Editing an antibody Fv against a Planctopirus barstar-domain protein

The surface this antibody covers is largely helical, mixing acidic side chains with hydrophobic patches, and extends onto loops near both ends of the chain. It belongs to a barstar (barnase inhibitor) domain-containing protein from Planctopirus. All structures and binding effects here are calculated, and only experiments could confirm them.

Target: MSSENLPYARCFEPLSPVQLAVGVFIVTIPARISSKQTLLDIYSQQLGCPWFGHNWDALADALNDLSWLHDRPVVIRHEDLPFGPGRRSRNVYLDVLAEAVSRWQVDDPGRLRVLFPEADLADLCDLAHRFDQSQ

Starting Fv: VH: EVQLVESGGGLVQPDGSLRLSCAVSGYFYRIGTRMNWIRQTPGKGLEWVASVSFSELKSYNPSVKGRITISRDGSKNTFYLQMNSLRAEDTAVYYCAKGFFVGGGGMLDVWGQGTLVTVSS VL: DIQLTQSPSSLSASVGDRVTITCRASKSPGSRRRSYPNWYQQKPGRAPKLLIYAIDKLQSGVPSRFSGSGSGTDFTLTISSLQPEDFATYYCQQDRGRTLTFGQGTKVEIK

Structure prediction before any mutation:
Amino acid sequence: MSSENLPYARCFEPLSPVQLAVGVFIVTIPARISSKQTLLDIYSQQLGCPWFGHNWDALADALNDLSWLHDRPVVIRHEDLPFGPGRRSRNVYLDVLAEAVSRWQVDDPGRLRVLFPEADLADLCDLAHRFDQSQ
Amino acid sequence: EVQLVESGGGLVQPDGSLRLSCAVSGYFYRIGTRMNWIRQTPGKGLEWVASVSFSELKSYNPSVKGRITISRDGSKNTFYLQMNSLRAEDTAVYYCAKGFFVGGGGMLDVWGQGTLVTVSS
Amino acid sequence: DIQLTQSPSSLSASVGDRVTITCRASKSPGSRRRSYPNWYQQKPGRAPKLLIYAIDKLQSGVPSRFSGSGSGTDFTLTISSLQPEDFATYYCQQDRGRTLTFGQGTKVEIK
């Protein structure tokens, strides 16, 4: 079976009003982030990565490493989808998050969790299943 | 099902140029997908050349950086490999391959049939 | 960059034999992305075919005589009972973030 049927929604989860378990390291991404620099500043401030560079590669490296947090589970909670619809920065950010979660799912499921509002997840599911109509 | 068909190979002089195409059919772009060019010299192993992600981030093997460009036609399900300043060591079969992150890592689950590029004096 | 070294480079075996191929990864300084090997089979004149991904997971349609194992930098592809259709070249592959690396290949030939 082709891996094209694996929904990216397995990488992202809906927000829950239930308090997360004790010991979880929480990063909160506020609503209406419209620039890459603002988003990366939030990660620099909240993630605590001692060698954080301010670029997409550095974010990817940090989310795939997490060693400065030892074995604590990490949850990234979003208040909305950052950037505007169809913006390149949104697509890059979602790629970075999905790659990191999927790498952790091999040996340490639950180590990194990424949460979005349920309505925003529905939009992401529609994007993942969209067919190119030119076919 | 996803299918990949390469084209554009052929005989070219040293220092010449070629543009390879990879036509993709089926469900194609989503988060976690990368498209890759992999080359193989006759009787030799596989070498990764370039990739482009769903988000259009591009990566290149250092051995070809500056001479080779990967691109995507946004209005078509087609990827390109523009190859310039070609050298004898670029002679190879070039494969287009789809990568996907399932369980950690860029596995290449769909491959095209390959297209031969020959650089000869 | 990561380098993948396969052993052996080639081998001769008979139908029914147990075949073991190893892939050893070099560790690059500063690598921060966890990576897991994938294995491919390639027959002459054909494109490679994915067999095993993420160390030990079988791709759909791959016979159960193929298995993967390993940890750290040392990984193994095993064919428990070699069949006539298994004579081919086998490659391991890993990514390091946005780059990919293949092993040099292991050719399995009829004895």

H: and L: mark the antibody's heavy and light chains, each numbered sequentially; unprefixed residues are the target's. Initially, CDR-H1 and CDR-H2 meet the helix carrying V92, D95 and E99, while light-chain arginines reach D57 and D61. Each candidate is built on, and compared with, the best design so far, the incumbent.

1. H:S53G/H:E56N/H:L57V is a far poorer predicted binder. In this CDR-H2 stretch, H:L57 rests on V92, while H:S53 and H:E56 only graze D95 and R88. The candidate cannot be placed reliably, so I can only suspect the shorter valine or a loop loosened by glycine.

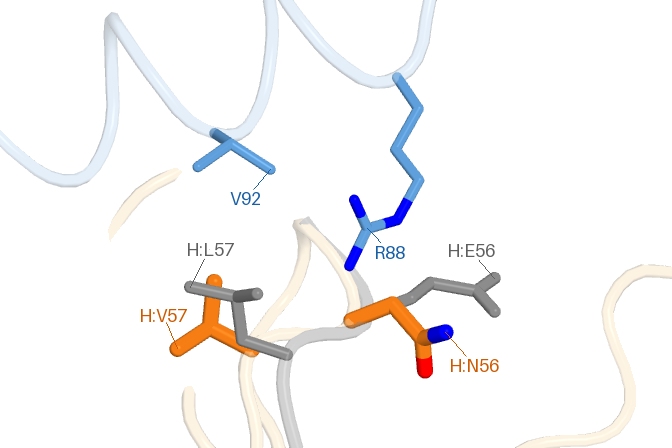
H:L57V and H:E56N near R88 and V92, with old side chains gray, new ones orange and target residues blue. Each close-up shows one of several predicted models, with close polar atoms joined by dashes; the discussion ignores those that don't recur across predictions.

2. H:Y27F/H:S55N/L:R33N ranks worse and yields no trustworthy pose. The incumbent has H:Y27 against F131, H:S55 hydrogen-bonded to D95, and L:R33 salt-bridged to D61 and E99. Asparagine cannot replace arginine's charge or reach, a plausible cost, though the edits are not separated.

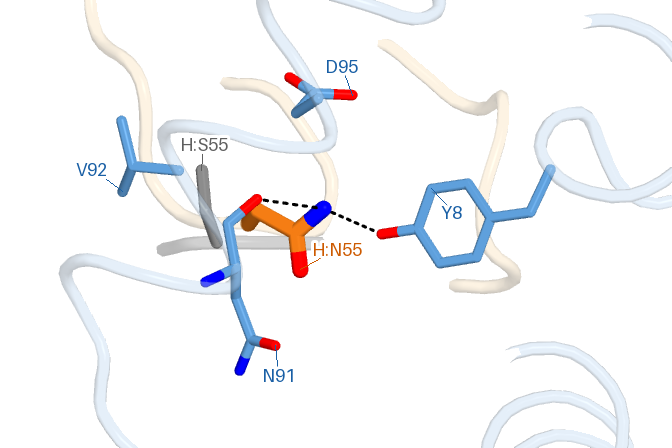
H:S55N with Y8, N91, V92 and D95.

3. H:Y27N/H:G32L/L:S60E ranks about level, so the incumbent stays. As the pose shifts, H:27 moves from F131 to Q133, and L:60 leaves M1. H:32 exchanges a backbone hydrogen bond to D95 for leucine packing on P7, A98 and E99. Gains and losses may simply cancel.

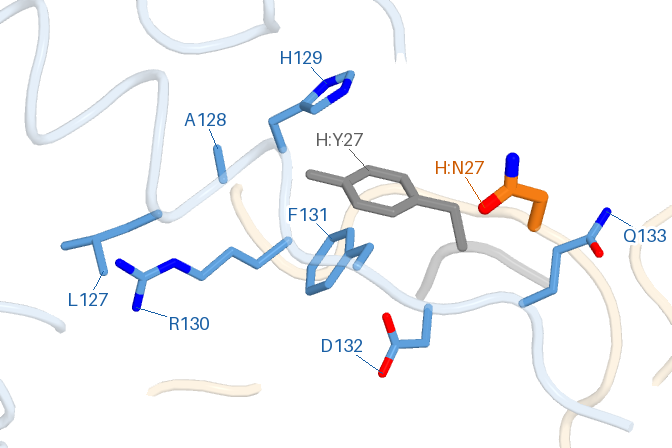
H:Y27N beside the target loop from L127 to Q133.

4. L:S31H leaves predicted binding essentially unchanged and is not kept. Neither serine nor histidine makes lasting contact with the target from this CDR-L1 position, which probably explains the indifference.

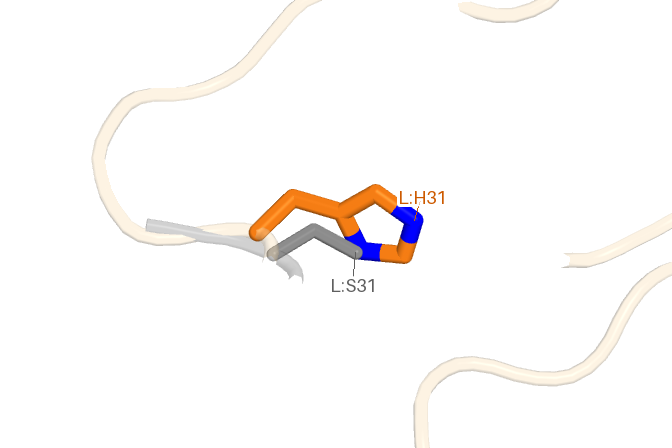
L:S31H, with no target residue near enough to draw.

5. H:K58A/H:F101I/L:R32Y is predicted to bind better and becomes the incumbent. In CDR-H3, H:I101 lies against both E99 and R103, where phenylalanine met only E99. L:32 leaves W51 to brush D61, and H:58 stays out of contact. The pose adjusts, adding a backbone hydrogen bond between H:S55 and R88. Branched isoleucine may fit the aliphatic stems of E99 and R103 better, but the credit belongs to the set.

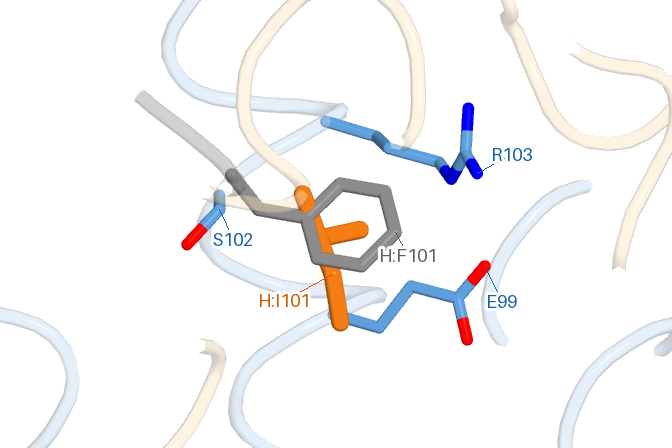
H:F101I with E99, S102 and R103.

6. With H:R30L/H:F54Q/H:S55N, the modelled interaction gets much weaker, and no dependable pose emerges. Leucine cannot make H:R30's hydrogen bond to the L127 backbone, while H:F54 has no stable contact to lose. H:S55N appears in a second setback, hinting that serine suits the tight spot by N91, V92 and D95, though it is never changed alone.

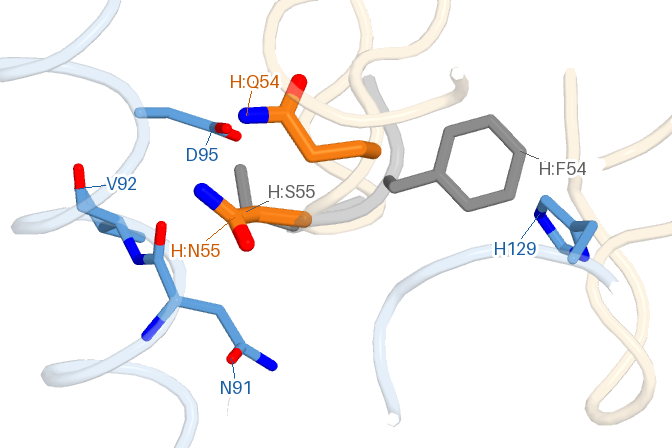
H:S55N and H:F54Q laid onto the incumbent's pose, near N91, V92, D95 and H129.

7. H:R30H/H:F54L is computed to be unfavorable. H:30 gives up L127 and A128 to settle on L6 and P7, while H:54 remains unengaged. In the shifted pose, H:G32 also loses its bond to D95. Arginine's reach may help hold CDR-H1 in register, although the H:54 edit could contribute.

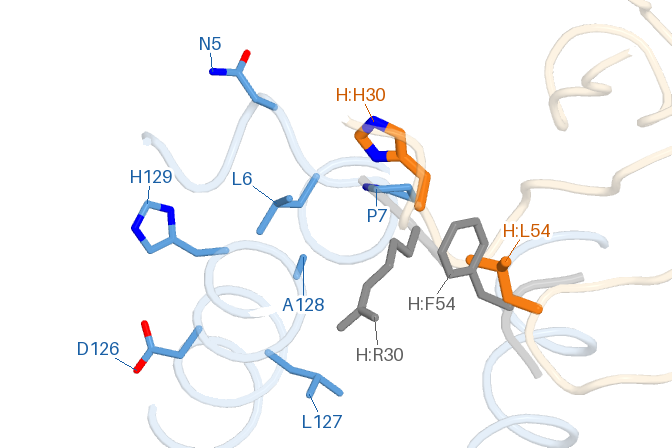
H:R30H and H:F54L with N5 to P7 and D126 to H129.

8. H:G32L/L:D95Y is a poorer predicted binder. Leucine again trades the bond to D95 for packing, here on P7 and A98. In CDR-L3, tyrosine hydrogen-bonds to E99 but forfeits the aspartate's salt bridge to R103, and L:R33 loses D61 as the pose moves. Since H:G32L appeared earlier without net cost, I lean toward the lost charge pairs as the explanation.

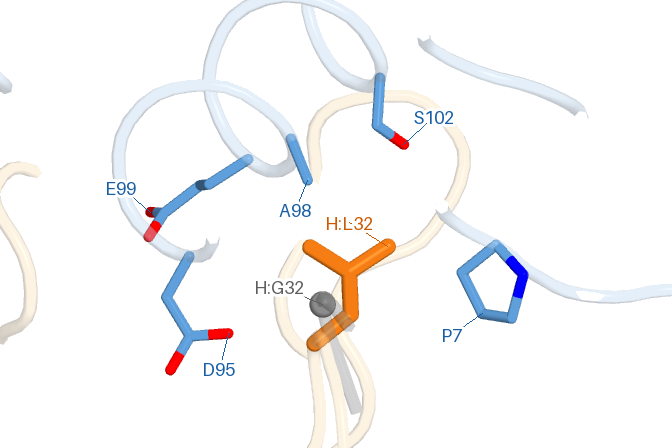
H:G32L with P7, D95, A98, E99 and S102.

9. H:F28Q/H:G104E/L:S35E ranks far worse, with no credible placement. In the incumbent, H:F28 packs against F131, H:G104 skims R103, and L:S35 hydrogen-bonds to that same arginine. Glutamates might seem good partners for R103, but they may lack room, and the aromatic contact is removed simultaneously.

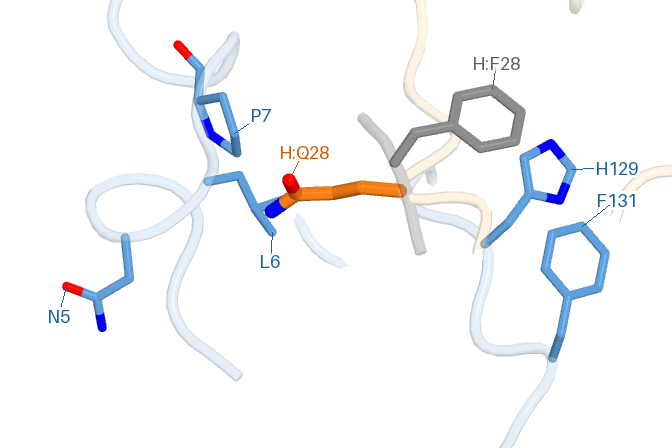
H:F28Q laid onto the incumbent's pose, near N5 to P7, H129 and F131.

10. H:G103R alone is predicted to bind far worse. This CDR-H3 glycine barely reaches V106, and the arginine version has no reliable pose. I infer that the loop, as seated, needs glycine's small size or backbone freedom; extra positive charge near R103 may also hurt.

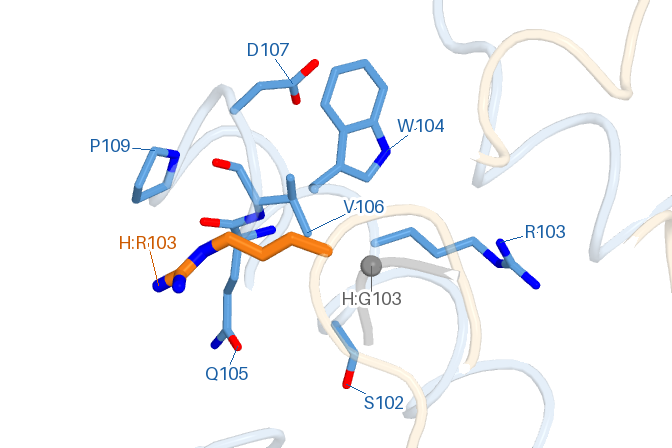
H:G103R laid onto the incumbent's pose, beside S102 to D107.

11. H:F54I/H:I101V/L:G97N makes the modelled interaction much weaker and leaves the binding mode unresolved. Valine shortens the side chain lying on E99 and R103, asparagine adds bulk where L:G97 grazes R103, and H:F54 has no steady partner beforehand. Disturbed packing around R103 is one possible reading.

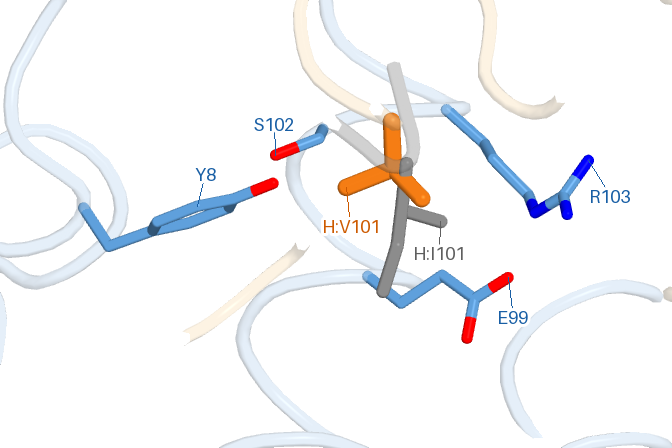
H:I101V with Y8, E99, S102 and R103.

12. H:Y27S/H:G103R ranks worse. Serine abandons tyrosine's packing on M1 and H129 and only skims F131 and Q133. This time the arginine finds a place, hydrogen-bonding to the Q105 backbone in a shifted pose. It can apparently be accommodated with rearrangement, but the contacts do not show why this pair suffers less than H:G103R alone.

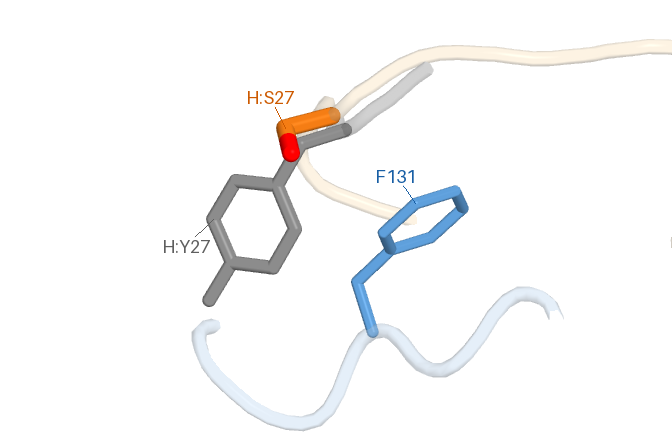
H:Y27S near F131, with the incumbent laid onto the new pose.

13. L:Y32F is computed to be unfavorable, although it removes only a hydroxyl. Tyrosine lightly touches D61, whereas phenylalanine packs on N64 and R103. The pose shifts, breaking the H:S55 bond to R88 and bringing L:D95 near the like-charged E99. The hydroxyl may help orient CDR-L1 toward the acidic D61.

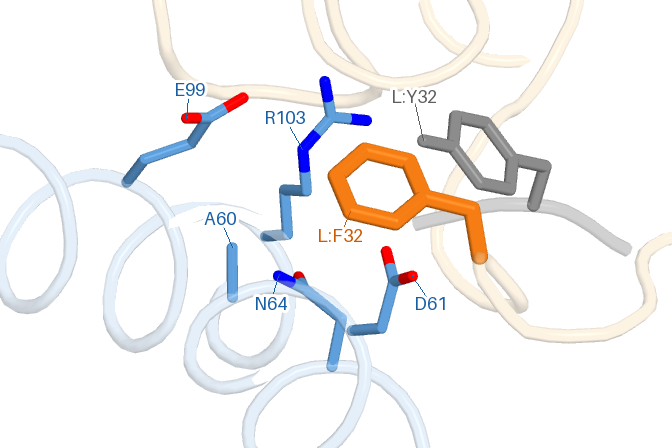
L:Y32F with A60, D61, N64, E99 and R103.

14. H:G32R/H:F100P/L:A54H is a much poorer predicted binder, without a convincing pose. Beforehand, H:G32 bonds to D95 through its backbone, H:F100 grazes C11 and S102, and L:A54 sits against V106. Two small residues grow while proline constrains the base of CDR-H3, and any of these could be responsible.

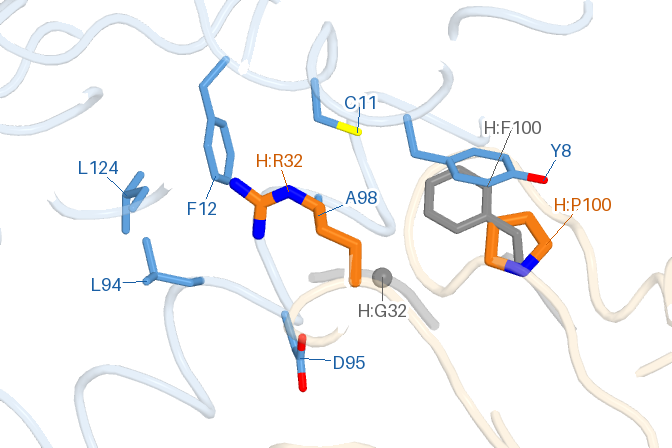
H:G32R and H:F100P laid onto the incumbent's pose, near Y8, C11, F12, L94, D95 and A98.

15. H:L57W/H:S59R is predicted to bind far better and takes over as incumbent. Where leucine met only V92, tryptophan spreads across W56, D57, A60, V92, D95, V96 and E99, and hydrogen-bonds to D57. H:59, previously unengaged, now forms a salt bridge with D57. The pose shifts and L:R33 lets go of D61 and N64. The indole seems to fill a hydrophobic groove between helices while arginine complements its acidic rim; their separate shares are unknown.

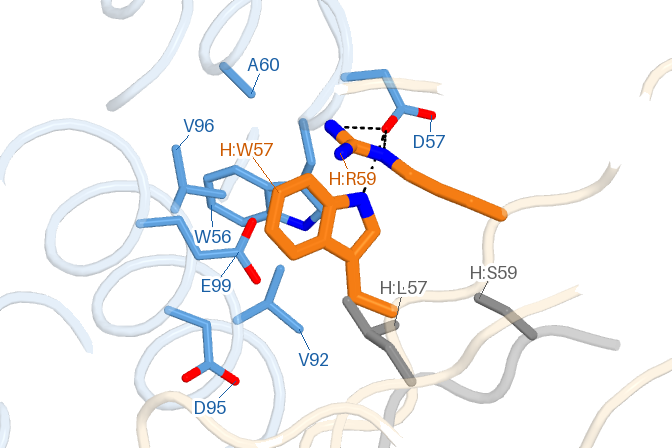
H:L57W and H:S59R with W56, D57, A60, V92, D95, V96 and E99.

16. H:I31F ranks better and is carried forward. Isoleucine rests on Y8, whereas phenylalanine reaches F12, L94 and A98. H:S53 gains a hydrogen bond to D95 and H:R34 packs on E99, though H:Y29 leaves L6. The larger ring probably fills this hydrophobic patch more completely.

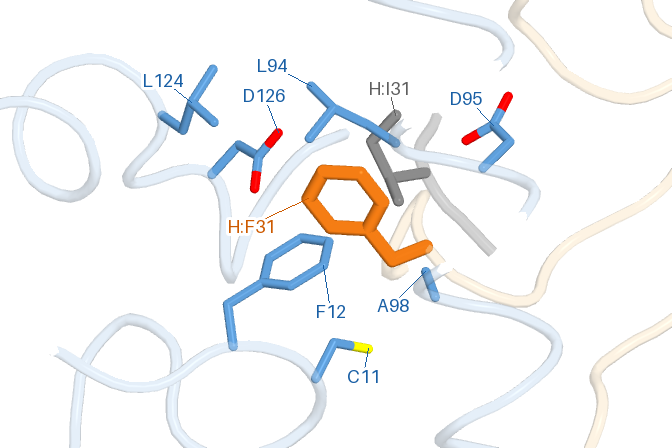
H:I31F with C11, F12, L94, D95, A98, L124 and D126.

The best design overall carries H:I31F/H:L57W/H:K58A/H:S59R/H:F101I/L:R32Y. It is a far better predicted binder than the starting Fv, with a confidently modelled interface.

Final Fv: VH: EVQLVESGGGLVQPDGSLRLSCAVSGYFYRFGTRMNWIRQTPGKGLEWVASVSFSEWARYNPSVKGRITISRDGSKNTFYLQMNSLRAEDTAVYYCAKGFIVGGGGMLDVWGQGTLVTVSS VL: DIQLTQSPSSLSASVGDRVTITCRASKSPGSYRRSYPNWYQQKPGRAPKLLIYAIDKLQSGVPSRFSGSGSGTDFTLTISSLQPEDFATYYCQQDRGRTLTFGQGTKVEIK

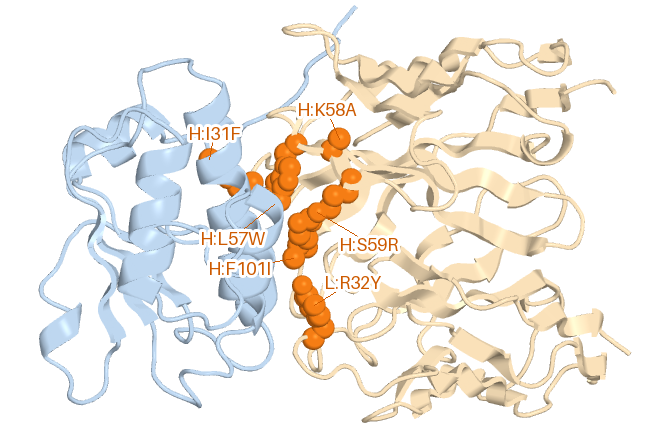
The whole final complex, target pale blue and binder pale orange, with side chains that differ from the start as orange spheres.

For this target, the predictions favor large aromatics on both flanks of the D95 helix: tryptophan at H:57 against W56, V92 and V96, and phenylalanine at H:31 against F12, L94 and A98. Around them, the acidic residues take complementary partners. In the final model, H:R59 pairs with D57, L:R98 with D61, H:R34 with E99, and H:R30 with D95, which also hydrogen-bonds to the serines at H:53 and H:55. L:Y32 hydrogen-bonds to D61, R103 is held by L:D95, L:S35 and H:I101, and the aromatics H:F28 and H:F54 cover F131.

The clearest things to avoid, from single edits, are arginine in place of H:G103 and loss of the L:Y32 hydroxyl. Less certainly, because those edits came in groups, the predictions disfavor asparagine at H:55, replacing H:R30, and crowding R103 or removing its acidic partner.